The target was a Ref family recombination enhancement nuclease from Paraburkholderia.

Target sequence: MSKPMTAAEKRYVDSCVRAGCVLCRYLRLGETPCLWHHQRTGQGKMRAKHTHGCGLCDLHHQFSGVGVHDMGRPQFFELYGISEVGLINLTRREFAHLLPAGDRDPIELPDWIGDEDTLEAAS

Starting binder sequence: MSEEERRRRRRERYRRRKRERVKSRLVKHLLAMLLTPGRGREDQVREYLERLKSFSDKYFGEDFVDEVIKELEEALKKLKSQ

Structure prediction before any mutation:
């Protein structure tokens, strides 16, 4: 059974969404309306915390050919110069003040980002 | 017409529609950015499009970014002539 968001988690998520698409900001494309994108875990039934996400506009979210759900993880990183996890960490840094206590550490980047030899080793 | 040929034609239509939808969304986003007051808007848009151009044959096919640029220029001219 999924847990509902706490008040602190809801404030964080709402503030991030109100700020717009984090990828558009990173690319200096201005303020773009967005929805909350929850990190894809890629693993079984384990769920990411409610704060493991970022705001993404329709173009960068899905069903566009260039969104986070439309591309493989290495291809997305190659195209934009930042990964899904990188965007989530950028968001967590921008809104660190609003993150719940005990939920302020950055999420570890995938091994393949820090080493060019691992960029092709997506599983 | 064979079933294989029907499937190929459906896939081609899907890819064409997807390409046009991405182009339309991209033109809309970049046009809104270009119309917003501020420094460096054209340079920012150019840099974004140059990123896409380096991978365009992987995702959207040849000439995609050129088509986006053309549509952006046409839209800007139309708006500024009002």
């Amino acid at each position: 059974m999924s847990k509902p968001m706490t008040a602190a988690e809801k404030r964080y998520v709402d503030s991030c969404v109100r700020a717009g698409c984090v990828l558009c900001r990173y690319l200096r494309l201005g303020e773009t309306p967005c929805l909350w994108h929850h990190q894809r875990t890629g693993q079984g039934k384990m769920r990411a915390k409610h704060t493991h996400g970022c705001g993404l506009c329709d173009l960068h979210h899905q069903f566009s050919g260039v969104g986070v759900h439309d591309m493989g993880r290495p291809q997305f990183f190659e195209l934009y110069g930042i990964s899904e996890v990188g965007l989530i960490n950028l968001t967590r840094r921008e809104f660190a003040h609003l993150l719940p206590a005990g939920d302020r550490d950055p999420i570890e980047l995938p091994d393949w980002i820090g080493d060019e030899d691992t960029l092709e080793a997506a599983s | 017409m064979s079933e294989e040929e029907r499937r190929r034609r459906r896939r081609e239509r899907y890819r064409r529609r997807k390409r046009e939808r991405v182009k339309s969304r991209l033109v809309k986003h970049l046009l809104a950015m270009l119309l917003t007051p501020g420094r460096g808007r054209e340079d920012q848009v150019r840099e974004y499009l140059e990123r896409l151009k380096s991978f365009s044959d992987k995702y959207f096919g040849e000439d995609f970014v050129d088509e986006v640029i053309k549509e952006l220029e046409e839209a800007l001219k139309k708006l500024k002539s009002q």

All structures and binding outcomes here were computational predictions, and none was measured.

The first candidate, R25->I + H29->F + F55->L, had lower predicted affinity than its parent, the starting binder. Binder R25 had hydrogen-bonded to the backbone of target F63, which an isoleucine side chain cannot do. Binder H29 had grazed target T32, C57 and L59, while F55 had rested on target E78 and L79. The candidate could not be placed reliably, so its new contacts were unknown.

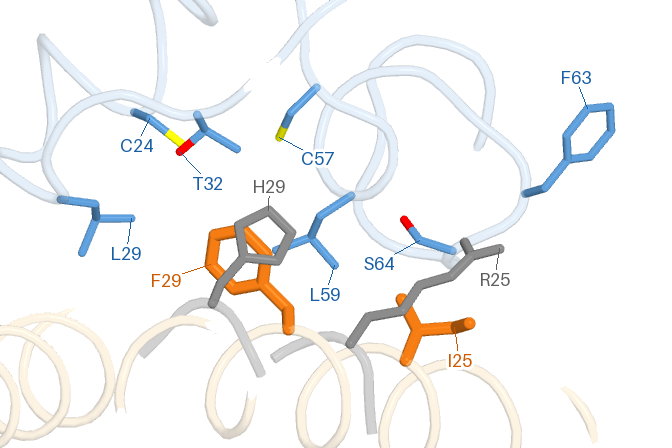
H29->F + R25->I near target T32, C57, L59 and F63, with old side chains gray, new ones orange and target residues blue. In every panel, a dashed line is a polar contact in that particular model; only those that persist from model to model count as bonds in the text.

R51->K + L52->F + F55->E was predicted to diminish binding. In the parent, R51 lay against target L27 and hydrogen-bonded to the backbone of target Y80, while L52 and F55 covered target L79. No dependable complex emerged, but a glutamate near target E78 may have introduced charge repulsion.

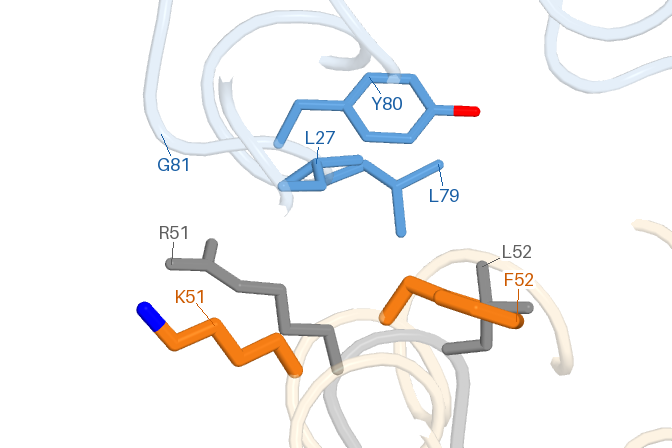
R51->K + L52->F, overlaid on the parent's pose beside target L27, L79 and Y80.

With Y48->W + F55->A + Y59->H, computed binding went down and the binding mode became uncertain. Binder Y48 had set its ring against target L27 and L29 and hydrogen-bonded to target H60, a geometry that tryptophan may not have matched. The other mutations put at risk F55's contact with target L79 and Y59's with target M71 and Q75.

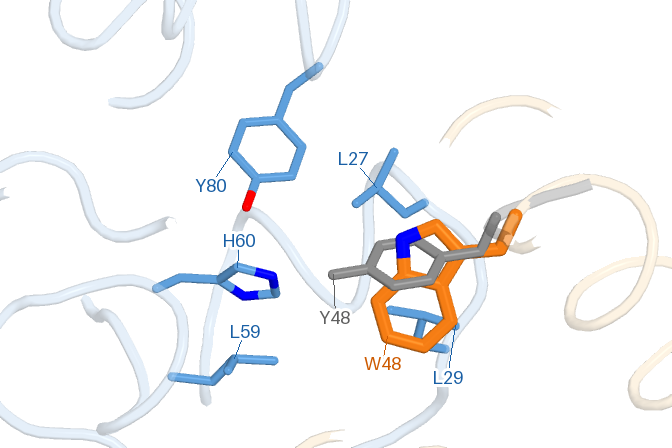
Y48->W, overlaid on the parent's pose among target L27, L29 and H60.

Predicted affinity was lower for H29->Y + Y48->Q + R51->F, which lacked a credible bound arrangement. Glutamine could still form hydrogen bonds but offered the target's leucines no ring, and phenylalanine could not replace R51's bond to the target backbone. Either loss might have mattered.

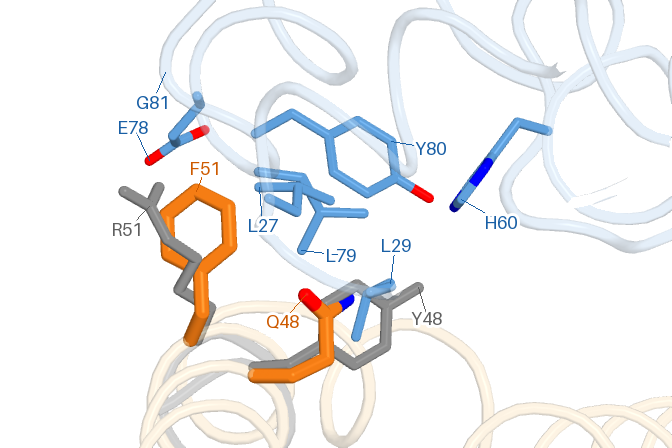
Y48->Q + R51->F, superimposed on the parent near target L27, H60 and Y80.

M33->A + Y48->F + L52->S reduced computed binding and left the interface unresolved. The candidate lacked the hydroxyl that had bonded to target H60, and it shortened the hydrophobic side chains at positions 33 and 52 that had met target L29 and L79. The hydroxyl's own value could not be separated out.

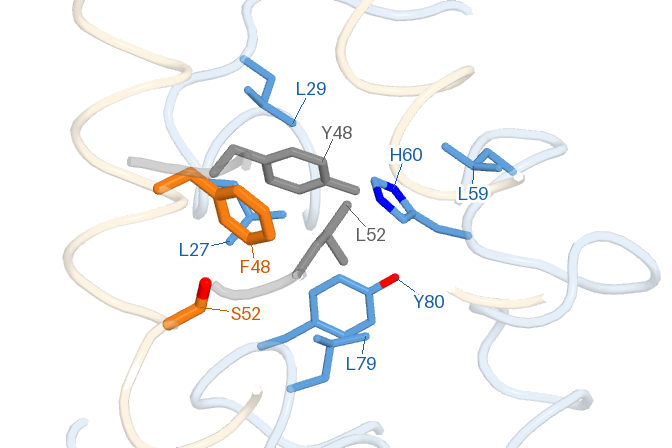
Y48->F + L52->S beside target L27, L29, H60 and L79.

For R21->Q + R51->Y + F55->L, predicted affinity fell. Binder R21 had only brushed target F63, so disturbing the firmer contacts of R51 and F55 around target E78, L79 and Y80 seemed the likelier cause, although there was no trustworthy structure to check.

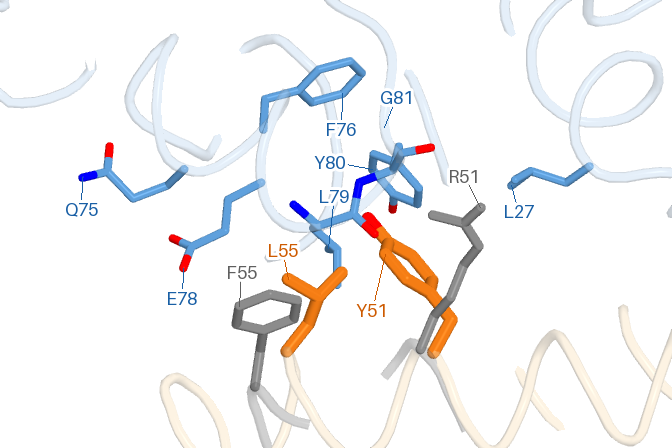
R51->Y + F55->L, laid onto the parent's pose by target E78, L79 and Y80.

K18->R + L26->V + F55->L was also predicted to diminish binding, with no clear placement on the target. Binder K18 and L26 had made only glancing contact with target G65 and L59, respectively. These mutations preserved charge and hydrophobic character, suggesting that shape mattered, perhaps that of the ring at position 55.

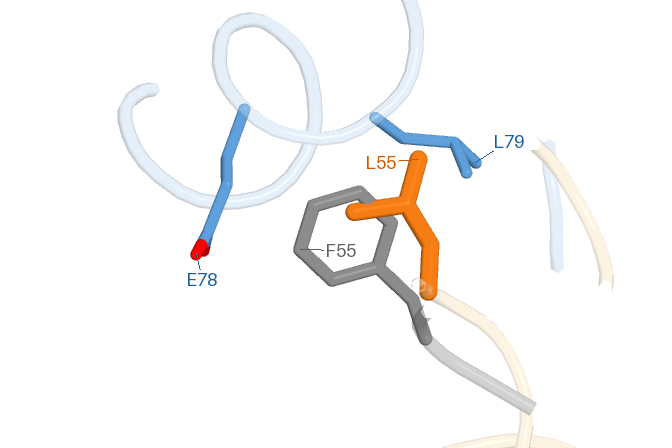
F55->L, overlaid on the parent's pose next to target E78 and L79.

R25->M + R41->K + Q44->P was predicted to boost binding, and this candidate became the parent. Position 25 traded its hydrogen bond to the target F63 backbone for packing against target D58, L59 and S64, suggesting that a flexible nonpolar chain suited this patch. Binder P44 met target R28 as glutamine had, and position 41 still made no lasting contact. Elsewhere, binder E47 gained a salt bridge to target R28 and R51 a hydrogen bond to the backbone of target L79, so methionine alone could not be credited.

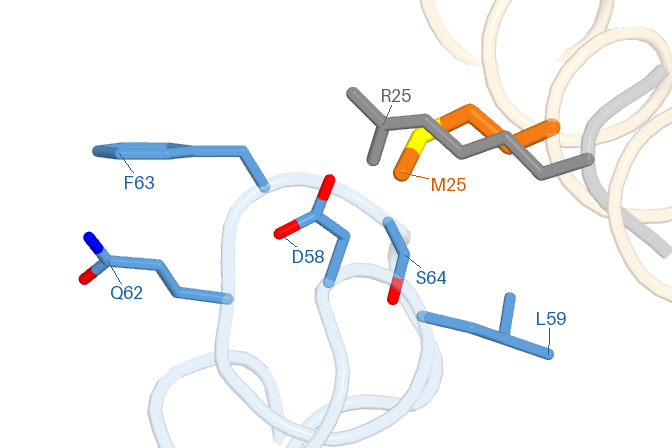
R25->M among target D58, L59, F63 and S64.

Against this new parent, Y48->N + R51->Q + Y59->F had much lower predicted affinity and no reliable bound structure. Binder Y48 had contacted target L27, L29, H60 and Y80, and R51 had bonded to the backbones of target L79 and Y80. The shorter amides probably could not span those distances. Binder Y59 had only skimmed target Q75.

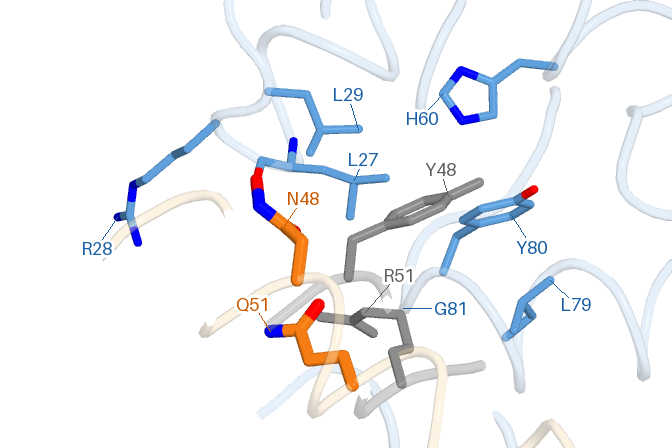
Y48->N + R51->Q near target L27, H60, L79 and Y80.

Computed binding dropped sharply with R39->E + P44->M + Y48->H. Binder R39 had scarcely reached target G30, and P44 had leaned on target R28. Histidine may have been too small and polar to replace Y48 against the target's leucines, but the complex was too uncertain to tell.

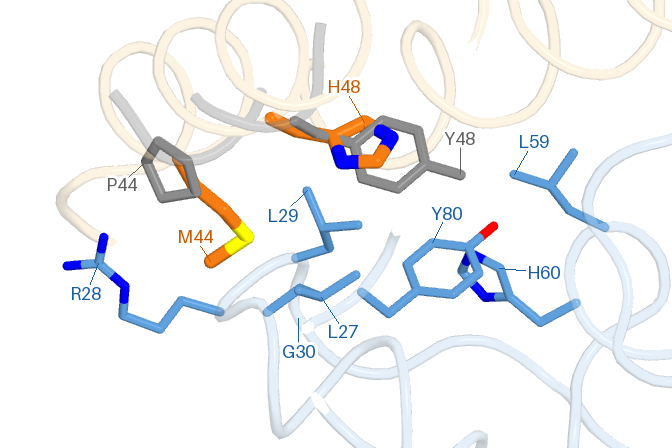
Y48->H + P44->M, superimposed on the parent beside target L27, R28, L29 and H60.

L26->E + R39->K + F55->L was predicted to diminish binding greatly, and no convincing complex formed. In this parent, binder L26 sat against target L59, where burying a charge would probably be costly. Position 55 also lost its ring beside target E78 and L79.

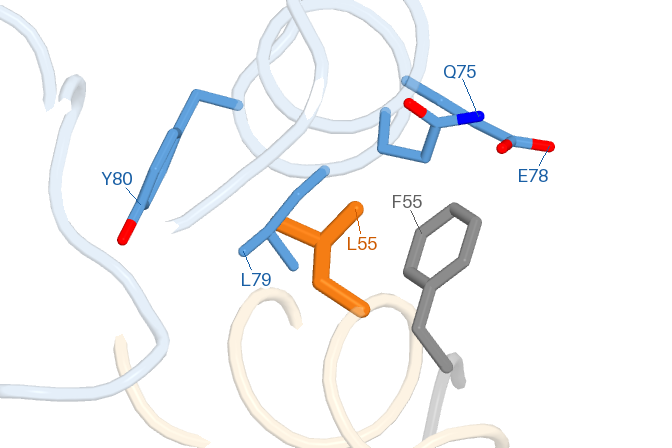
F55->L, laid onto the parent's pose near target Q75, E78 and L79.

M25->Y + P44->F + Y59->H gave far lower predicted affinity. Bulky rings replaced the methionine on target D58, L59 and S64 and the compact proline on target R28. Crowding was a plausible cause, though the new contacts could not be established.

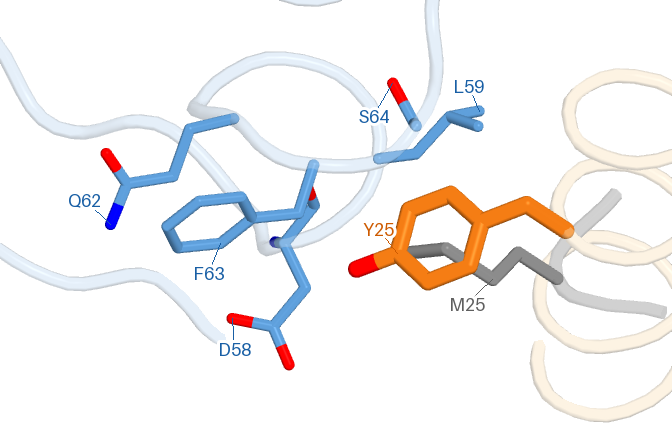
M25->Y beside target D58, L59, F63 and S64.

With V22->A + T36->R + F55->Y, computed binding went up substantially, and all three mutations were carried forward. Binder A22 kept valine's contact with target S64, while R36 hydrogen-bonded to the backbone of target E31, where threonine had made no steady contact. The ring at position 55 moved from target E78 and L79 to the nonpolar side chains of target V66 and M71. Binder M25 also reached target F63, and Y48 gained a hydrogen bond to target Y80 as R51 lost its own. The new loop contact and the relocated ring may both have helped.

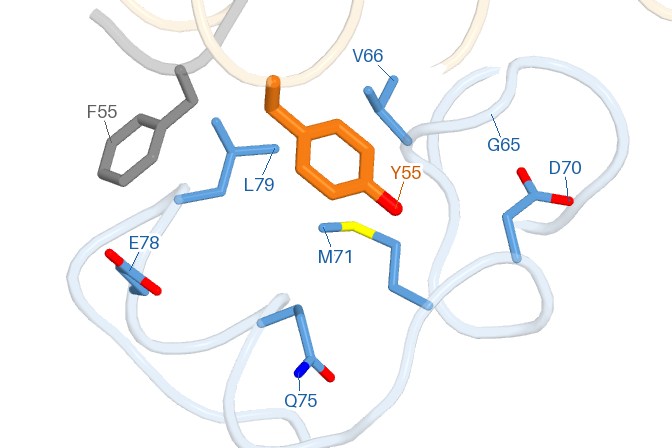
F55->Y with target V66, M71, E78 and L79.

Predicted affinity was higher for M33->I + S54->D + L79->A, making it the next parent. Binder I33 retained methionine's contact with target L29 and added target T32, while binder H29 settled against target T32 and C57. Binder positions 54 and 79 had no steady target contact before or after, so closer packing around the branched isoleucine was a likely but unisolated explanation. The gain came despite Y48 losing target Y80 and L52 losing target L79.

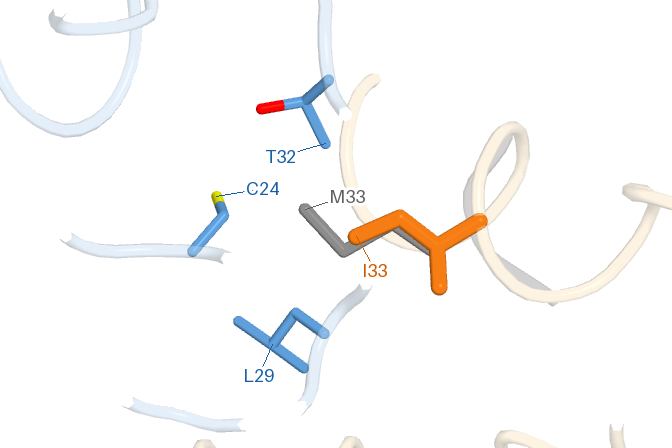
M33->I near target C24, L29 and T32.

M25->L + I33->M + S56->V sent computed binding steeply down. Binder L25 held target F63 and S64 but lost D58 and L59, perhaps because it lacked methionine's reach. Restoring M33 gave up target T32, binder H29 lost its packing against target T32 and C57, and binder K41 came away from target L29. Position 56 still only grazed target V66, and renewed contact between L52 and target L79 evidently did not compensate.

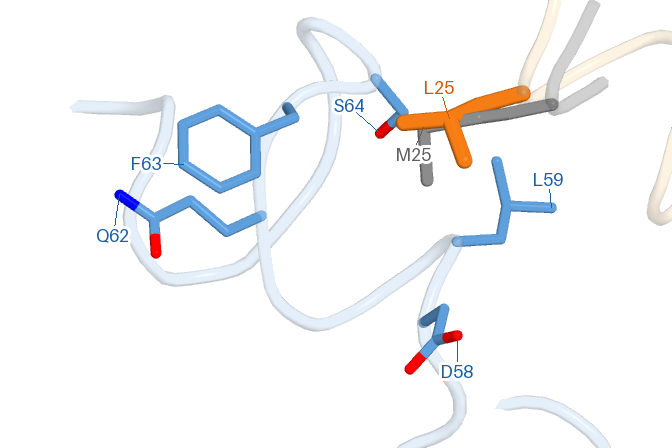
M25->L among target D58, L59, F63 and S64.

I33->F + Y48->A + R51->Y had much lower predicted affinity and could not be positioned with confidence. Alanine removed the ring that had met target L27, L29, L59 and H60, along with its hydrogen bond. The other mutations replaced the arginine bonded to the target L79 backbone and may have crowded target L29 and T32.

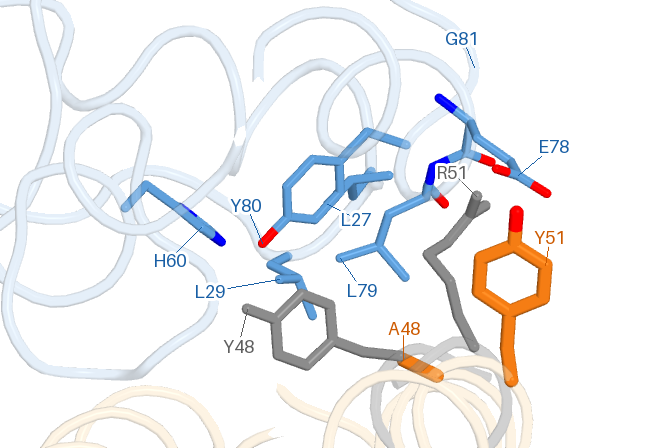
Y48->A + R51->Y, overlaid on the parent's pose by target L27, L29, H60 and L79.

The best design combined V22->A + R25->M + M33->I + T36->R + R41->K + Q44->P + S54->D + F55->Y + L79->A. Its interface was confidently modelled, and its predicted affinity was far higher than the starting binder's.

Final binder sequence: MSEEERRRRRRERYRRRKRERAKSMLVKHLLAILLRPGRGKEDPVREYLERLKDYSDKYFGEDFVDEVIKELEEALKKAKSQ

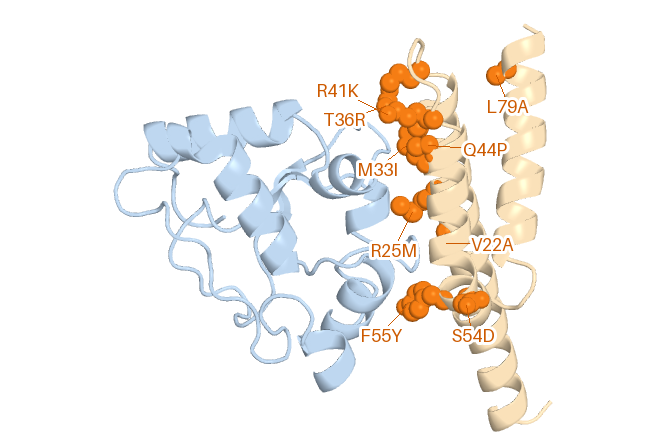
The whole final complex, with the target pale blue, the binder pale orange and side chains that differ from the start as orange spheres.

Overall, the predictions favored broad hydrophobic packing supported by hydrogen bonds. On the binder's second helix, that meant tyrosine at 48 against target L27, L29, L59 and H60, arginine at 51 bonding to the target L79 backbone, leucine at 52 on target V66, and tyrosine at 55 on target V66 and M71. On the first helix, they favored flexible methionine at 25 across target D58, L59, F63 and S64, leucine at 26 on target L59, and histidine at 29 with isoleucine at 33 around target T32. Arginine at loop position 36 added a bond to the target E31 backbone.

The predictions argued against replacing binder Y48 or R51, removing the ring at 55, putting a branched or aromatic residue at 25, or introducing a negative charge at 26. Every candidate carried several mutations, so each of these preferences remained an inference.